Target, a ThiS family protein from Clostridia: MRVTVTFLGPAASFAGRTAAVLEVAAPATVKEILEVAANECGFRVDPAAWAVLLDGRGVPPEDWDACTVDQDCQLTVLPMLAGG

Starting antibody Fv: VH: QVQLVQSGAEVKKPGSSVKVSCKASGGTISKYVISWVRQAPGQGLEWMGWIILLFGLTNYAQKFQGRVIITADESSNTAYMELNSLKSEDTAVYYCAKHQQEADRRFPFSITGGLDIWGQGTMVTVSS VL: DIVLTQTPLSLPVSLGDQASISCRSSQSLVLSDGTNALHWYLQKPGQSPKLLIYKASNRASGVPDRFSGSGSGTDFTLKISRVEAEDLGVYFCSQNFPSSPITFGAGTKLELK

The two are predicted to dock like this:
């Protein structure tokens, strides 16, 4: 499956790009998709550093290992910044 | 019921700045995604950016990058939009609007939901 | 940026008419759950926009059932089965597909003949 990953704010600096298109074997968990992104880009999978939206909807870090995707999707990676 | 109440109309000179407030009632602004949208007289709608207060994260339309600053203050339950280096073409009504929330209360944010609650709008006139 | 093209730009009607407004997207708005990141708003004269239809086909709270939305991918339609005076104003489609800036159609003015 094709996953389009968008990196916002500081996430783009760590990834060295604002977006990536990944080919990921379906089905895959959000965590597995993030691991593919980490291998392709310069960021690390870290639930303390990043928030994740799947198709614009938030995925809590405790669900990354269980939330499964079997179709093309949009993943957004956000920094966890002070302010909330 | 959630309501968004904006600050009053403003008249500004070119080169100055404006800061529009958007106060939430009936809800907690840090739980929302808030977009700012403007409408020049007789024109359509133009998205400027959004904020997710909980993450301290903003996302700006490229046209406004470097001129717009979107902030929020949780203690006053208020979001703000500041537009710098004003020009006559910035004359518009400025709206704040809340994105719909997701049912999962652990992570209720959605950037793909509709704008379900709008402020009343703030007219900003830029003239010399 | 994703361009939304609305047709017609002006739609003169008589009260009680059916009305149909088209919105075409320059790229697909389909999300992985099969929903579409496309929404419809009504702006009455002197008022803020109001959400009518979200994710292509869902009526927002308090919206009468004479409003319906349909379509998927790139082609979307808003229908009003029987126009009432309170329905007059400007209709906008909008998209917020992830990884793209939010954009609006130019609007369709629903007005009396």
């Amino acid at each position: 499956m094709r996953v389009t990953v968008t990196f916002l704010g500081p996430a783009a600096s760590f990834a060295g790009r604002t977006a990536a298109v990944l080919e990921v074997a379906a089905p895959a968990t959000v965590k597995e998709i993030l691991e593919v992104a980490a291998n392709e880009c310069g960021f690390r999978v870290d639930p303390a550093a990043w928030a994740v939206l799947l198709d614009g909807r938030g995925v809590p870090p405790e669900d990354w290992d269980a939330c499964t995707v079997d179709q093309d999707c949009q993943l957004t990676v956000l920094p966890m910044l002070a302010g909330g | 019921q959630v309501q968004l109440v904006q600050s009053g109309a403003e008249v500004k000179k070119p080169g100055s700045s404006v800061k529009v407030s958007c106060k939430a009632s009936g809800g907690t602004i840090s739980k929302y995604v808030i977009s700012w949208v403007r409408q020049a007289p007789g024109q359509g709608l133009e998205w400027m950016g959004w904020i997710i207060l909980l993450f301290g994260l903003t996302n700006y339309a490229q046209k406004f990058q470097g001129r717009v600053i979107i902030t929020a203050d949780e203690s006053s339950n208020t979001a703000y939009m500041e537009l710098n280096s004003l020009k006559s073409e910035d004359t518009a009504v400025y709206y704040c609007a809340k994105h719909q929330q997701e049912a999962d209360r652990r992570f209720p944010f959605s950037i793909t939901g509709g704008l379900d609650i709008w402020g009343q709008g703030t007219m900003v006139t830029v003239s010399s | 940026d994703i361009v939304l093209t609305q047709t017609p730009l002006s739609l003169p009607v008589s009260l009680g008419d059916q009305a149909s407004i088209s919105c075409r997207s320059s790229q697909s708005l389909v999300l992985s759950d099969g929903t579409n990141a496309l929404h419809w708003y009504l702006q009455k004269p002197g008022q803020s926009p109001k959400l009518l239809i979200y994710k292509a086909s869902n009526r927002a709270s308090g919206v009468p059932d004479r409003f319906s939305g349909s379509g998927s991918g790139t082609d979307f339609t808003l229908k009003i089965s029987r126009v009432e005076a309170e329905d007059l104003g400007v209709y906008f489609c909008s998209q917020n597909f992830p990884s793209s800036p939010i954009t609006f159609g130019a609007g369709t003015k629903l007005e009396l003949k």

The site comprised a β-sheet face that included Leu8, Leu53, Gln74 and Leu78, together with the loop from Asp55 to Pro60 and the C-terminal tail. Initially, CDR-H2 lay against Leu8, Ala51 and Leu78 to Met80, CDR-H3 followed the loop, and the light chain met Asp55, Arg57, Cys73 and Gln74.

Heavy- and light-chain residues carry the prefixes H: and L:, target residues carry none, and each chain is numbered sequentially. Each mutant was made from and compared with the baseline, the best design up to that point. All structures and effects are computational predictions, untested by experiment.

## Mutant 1: H:F55V and H:F109E

This pair was computed to be strongly unfavorable. H:Phe55 in CDR-H2 had packed against Ala51 and Met80, while H:Phe109 in CDR-H3 only grazed Gly56 to Gly58. The mutant could not be placed reliably on the target. Reduced nonpolar coverage or the added charge could have been responsible.

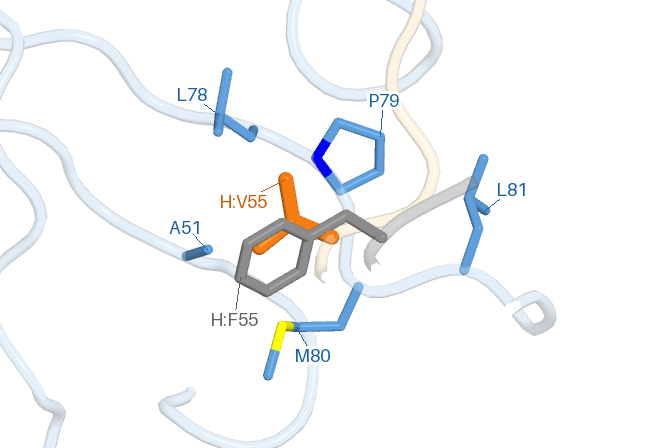
H:F55V near Ala51 and Met80, overlaid on the baseline pose, with the old side chain gray, the new one orange and target residues blue. Only one of the repeated predictions is pictured each time, with dashes for its possible hydrogen bonds; the description keeps to bonds found in a majority of the models.

## Mutant 2: L:P98L and L:S99F

These neighboring CDR-L3 mutations were computed to be unfavorable. L:Pro98 had rested on Asp55 and Gln74, and L:Ser99 had hydrogen-bonded to Gln74. No dependable pose emerged, perhaps because bulky hydrophobic groups suited this polar patch poorly.

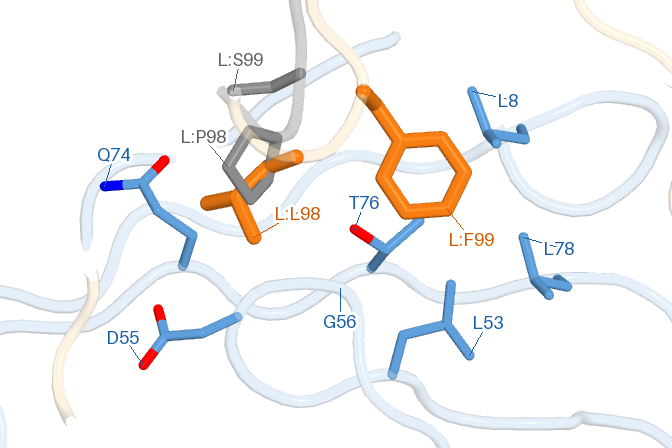
L:P98L and L:S99F overlaid on the baseline pose near Asp55, Gln74 and Thr76.

## Mutant 3: L:L31N and L:P98K

Together, L:L31N and L:P98K were computed to be unfavorable. Both original residues, in CDR-L1 and CDR-L3 respectively, had packed against Asp55. Lysine might in principle pair with that carboxylate, but the pose was too uncertain to show any such interaction.

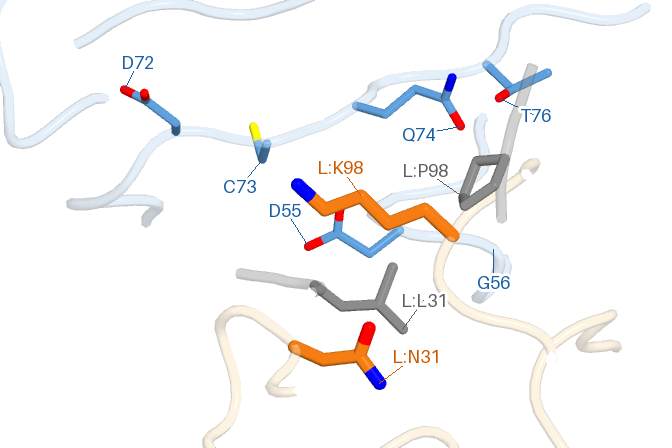
L:L31N and L:P98K near Asp55 and Gln74.

## Mutant 4: L:P98K

Alone, L:P98K was computed to be strongly unfavorable, again without a reliable pose. Lysine was therefore sufficient to disrupt the modelled complex. Proline's compact ring may have held CDR-L3 against Asp55 and Gln74 in a way that longer, flexible side chains could not.

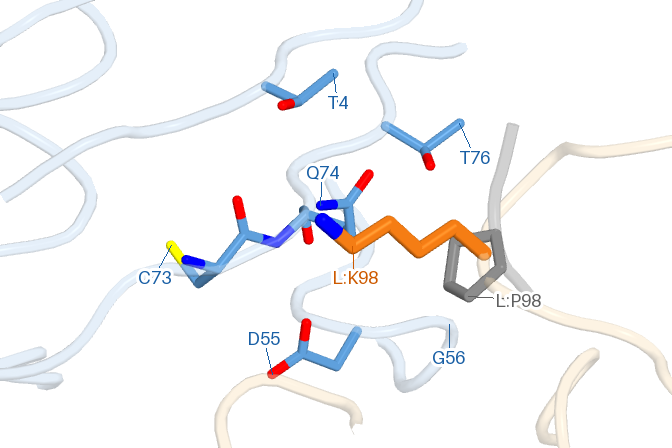
L:P98K overlaid on the baseline pose near Asp55 and Gln74.

## Mutant 5: L:S99D

Aspartate at L:99 was computed to be unfavorable. It replaced the hydroxyl that had bonded to Gln74, and the binding mode became uncertain. A carboxylate may have been costly to desolvate against this uncharged part of the sheet.

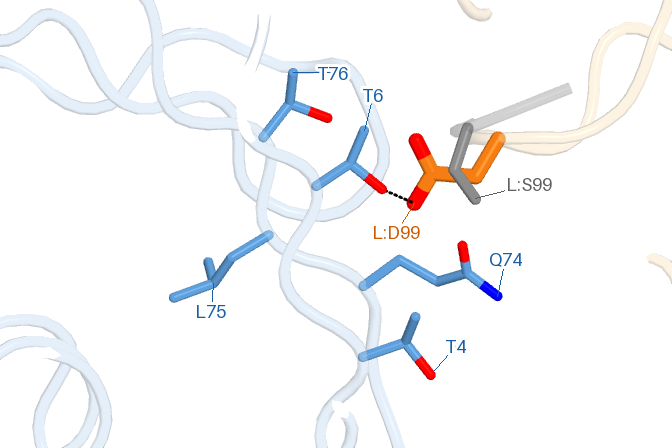
L:S99D near Thr6, Gln74 and Thr76.

## Mutant 6: H:P108L

H:P108L was computed to be strongly favorable and became the baseline. The CDR-H3 proline had made no consistent target contact, whereas leucine packed on Pro60 and formed a main-chain hydrogen bond with Gly58. Removing proline frees a backbone NH and relaxes the loop, which plausibly permitted this pairing.

The pose also shifted, and H:Phe107 gained contact with Leu54 and Arg57. H:Asp104 left the like-charged Asp63, while H:Arg106 lost its Asp63 salt bridge and Pro60 contact and approached Arg57. The improved fit apparently outweighed these costs at H:Arg106.

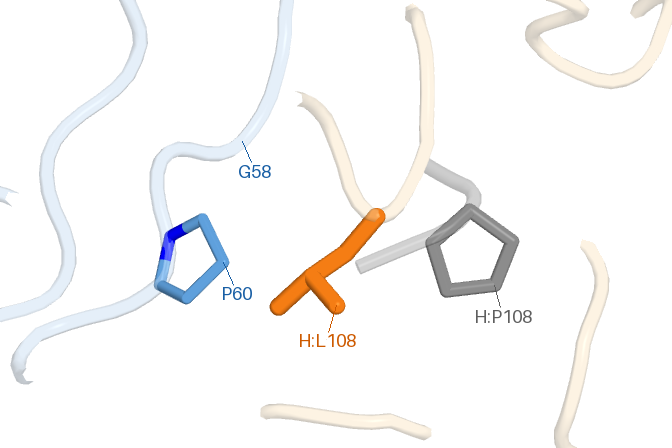
H:P108L beside Gly58 and Pro60.

## Mutant 7: L:S99A

This mutation was computed to be essentially neutral and was not retained. In the shifted pose, L:Ser99 packed on Thr6 and hydrogen-bonded to Thr76. Alanine kept only the packing, and H:Ile111 lost contact with Leu53. The hydroxyl thus appeared dispensable.

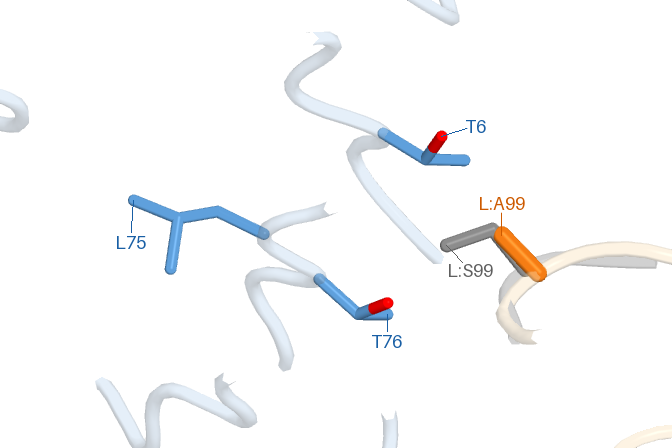
L:S99A beside Thr6 and Thr76.

## Mutant 8: H:I111V and L:L31F

The combination was computed to be favorable, and both mutations entered the baseline. In CDR-H3, valine preserved isoleucine's packing on Leu53 and Gly56 and its main-chain bond with Gly56. L:Leu31 no longer touched the target consistently, but phenylalanine reached Asp55, although L:Ser32 lost contact with Cys73. The ring's reach was a plausible source of the gain, but neither mutation was evaluated alone.

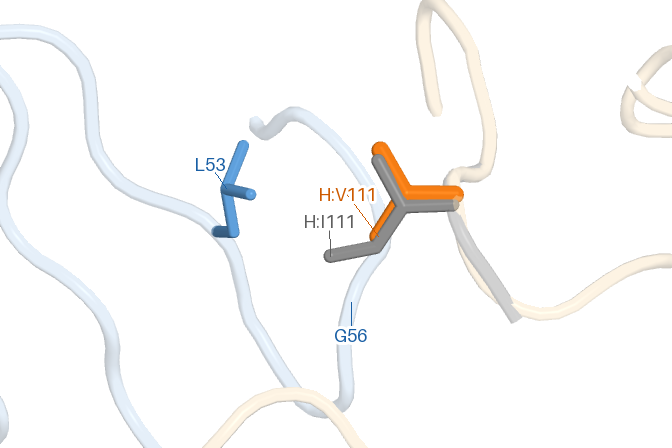
H:I111V beside Leu53 and Gly56.

## Mutant 9: L:F31R and L:S32H

These CDR-L1 mutations were computed to be strongly unfavorable. L:Arg31 exchanged the ring's packing on Asp55 for a hydrogen bond to that residue's backbone, and brought positive charge close to Arg57. L:His32 kept serine's bond to the Asp72 backbone but packed on Asp72 and Cys73 instead of Gln71. Repulsion and lost aromatic packing may have outweighed the gains, which included a salt bridge from H:Glu102 to Arg57.

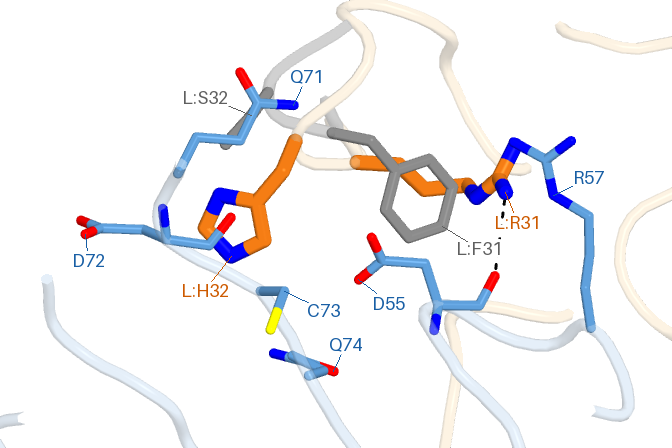
L:F31R and L:S32H near Asp55, Arg57 and Gln71 to Gln74.

## Mutant 10: H:F107A

Truncation to alanine was computed to be strongly unfavorable. H:Phe107 had spanned Leu54, Arg57, Gly58 and Val59, whereas alanine reached only Arg57. Small light-chain rearrangements did not compensate. The ring appeared to be a central anchor, covering nonpolar surface along the target loop.

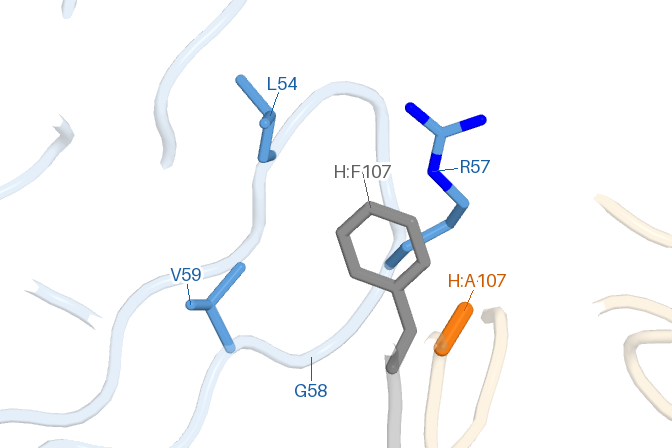
H:F107A beside Leu54, Arg57, Gly58 and Val59.

## Mutant 11: H:F107L and H:F109L

Replacing both phenylalanines with leucine was computed to be strongly unfavorable, and no credible pose was obtained. In the baseline, H:Phe107 anchored the loop, while H:Phe109 packed on Leu53 and Gly58 and paired with the Gly58 backbone. Hydrophobicity alone seemed insufficient, suggesting that at least one broad, flat ring was needed.

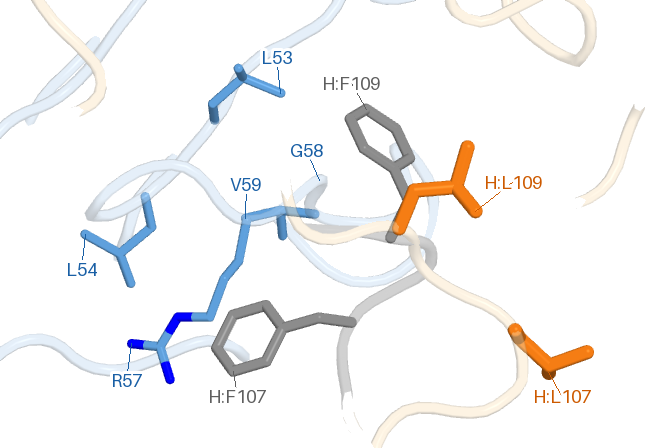
H:F107L and H:F109L overlaid on the baseline pose near Leu53, Leu54 and Arg57 to Val59.

## Mutant 12: L:F31H

Histidine at L:31 was computed to be unfavorable. It only brushed Asp55, where phenylalanine had packed, and H:Phe107 lost contact with Gly58 as other minor contacts formed. The smaller, more polar ring probably covered this surface less well.

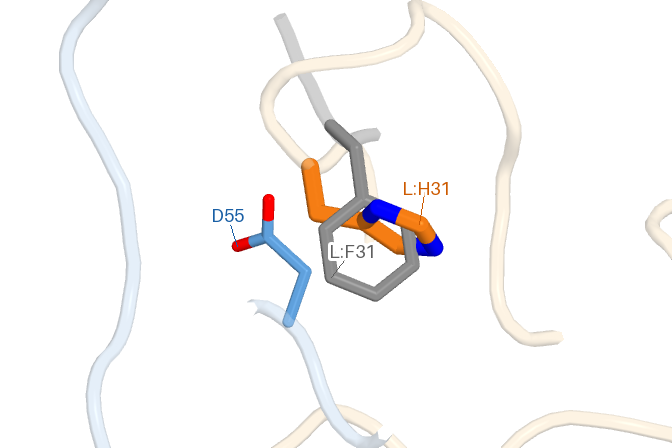
L:F31H beside Asp55.

## Mutant 13: H:T58I and L:S99T

This pair was computed to be favorable and was carried forward. H:Thr58 in CDR-H2 had lacked a stable contact, whereas isoleucine packed on Leu81. L:Ser99, by then only skimming Thr6 and Gln74, gave way to a threonine that packed on Thr4. Each added nonpolar surface at an edge of the interface, but their contributions could not be separated.

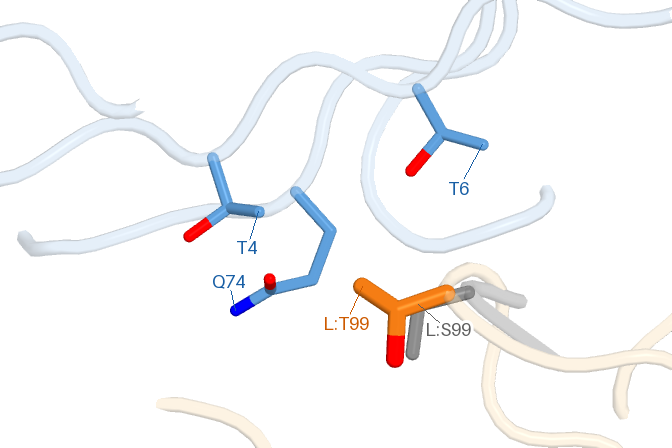
L:S99T near Thr4, Thr6 and Gln74.

## Mutant 14: H:F107I and H:V111I

The two isoleucines were computed to be unfavorable. H:Ile111 reproduced valine's contacts, but H:Ile107, like alanine earlier, retained only Arg57. H:Leu108 lost its main-chain bond with Gly58, and both H:Glu102 and H:Arg106 moved away from Arg57. Loss of the ring was the likelier cause.

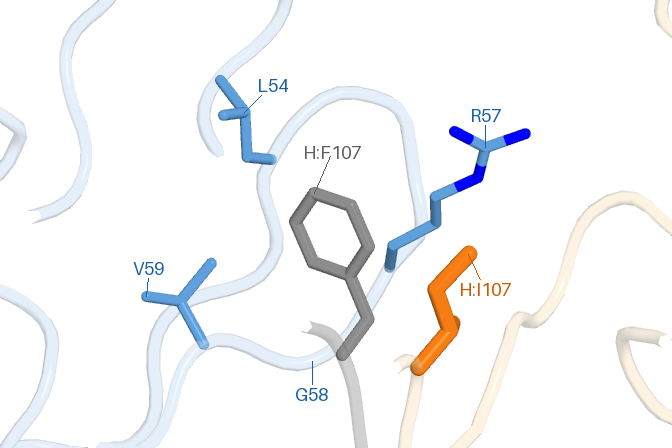
H:F107I beside Leu54, Arg57, Gly58 and Val59.

## Mutant 15: H:V111Q and L:F31N

These polar replacements were computed to be strongly unfavorable. H:Gln111 maintained the packing and backbone bond with Gly56 but gave up Leu53. L:Asn31 scarcely reached Asp55, whereas phenylalanine had covered Asp55 and Gln74. L:Ser32 switched its hydrogen bond from the Asp72 backbone to Asp55, and H:Trp50 gained contact with Leu53, yet these adjustments apparently could not replace the lost packing.

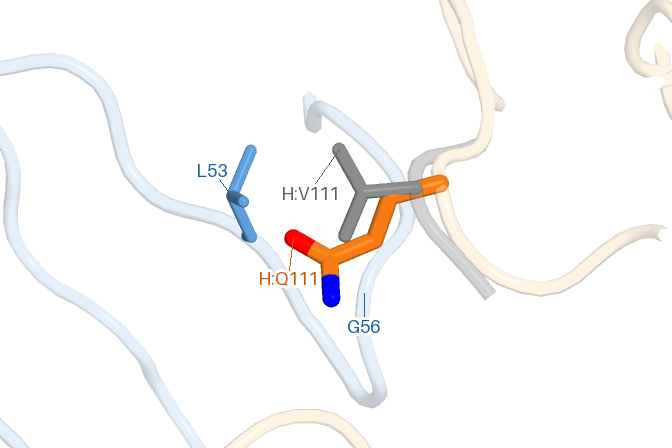
H:V111Q beside Leu53 and Gly56.

## Mutant 16: H:L108I and H:F109I

Isoleucine at both positions was computed to be strongly unfavorable. H:Ile108 lost the Gly58 backbone bond and made only glancing contact with Gly58 and Pro60. H:Ile109 kept its backbone bond but no longer packed on Leu53 or Gly58, and H:Phe107 also left Gly58. Branching at the β-carbon may have hindered close approach to the target loop.

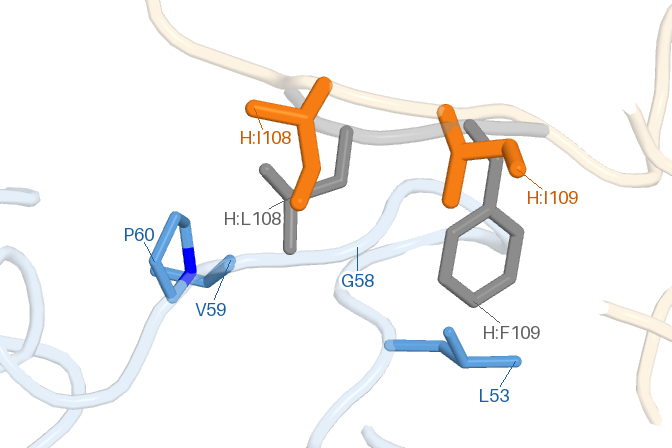
H:L108I and H:F109I near Leu53, Gly58 and Pro60.

## Mutant 17: H:W50F and H:D104W

This combination was computed to be strongly unfavorable and yielded no trustworthy pose. H:Trp50 in CDR-H2 had only lightly touched Leu53 and Leu78, as had H:Asp104 in CDR-H3 with Arg57. Such marginal contacts did not explain the size of the effect.

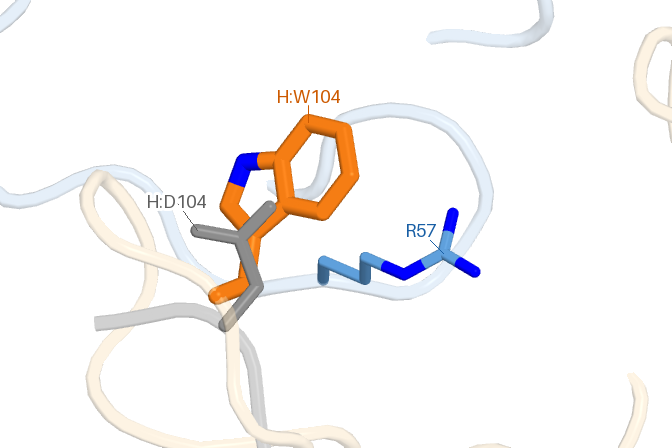
H:D104W beside Arg57.

## Final design and requirements of the site

Mutant 13 was the best design overall, combining H:T58I, H:P108L, H:I111V, L:L31F and L:S99T. It was computed to be strongly favorable relative to the start, with a confidently predicted interface.

Final sequence: VH: QVQLVQSGAEVKKPGSSVKVSCKASGGTISKYVISWVRQAPGQGLEWMGWIILLFGLINYAQKFQGRVIITADESSNTAYMELNSLKSEDTAVYYCAKHQQEADRRFLFSVTGGLDIWGQGTMVTVSS VL: DIVLTQTPLSLPVSLGDQASISCRSSQSLVFSDGTNALHWYLQKPGQSPKLLIYKASNRASGVPDRFSGSGSGTDFTLKISRVEAEDLGVYFCSQNFPTSPITFGAGTKLELK

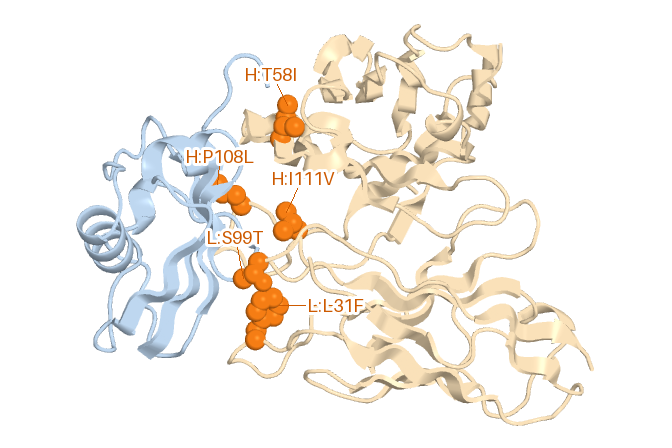
The final complex, with the target pale blue, the binder pale orange and the side chains that differ from the start as orange spheres.

The predictions favored a CDR-H3 that paired with the target's backbone, through H:Leu108 and H:Phe109 at Gly58 and H:Val111 at Gly56, while covering the adjacent nonpolar surface. The preferred side chains were phenylalanine at H:107 over Leu54 and Arg57 to Val59, leucine at H:108 against Pro60, and phenylalanine at H:109 with a compact aliphatic residue at H:111 over Leu53. Support for H:109 and H:111 came only from paired mutations.

Around this core, the models favored phenylalanine at L:31 and proline at L:98 against Asp55 and Gln74, and a small, uncharged residue at L:99. CDR-H2 supplied hydrophobic contacts, with H:Leu57 on Ala51, Leu78 and Met80, and H:Ile58 on Leu81.

The predictions argued against proline at H:108, smaller side chains at H:107, polar replacements at L:31, lysine at L:98 and aspartate at L:99. Overall, close packing and main-chain pairing tracked the computed improvements better than salt bridges or side-chain hydrogen bonds did.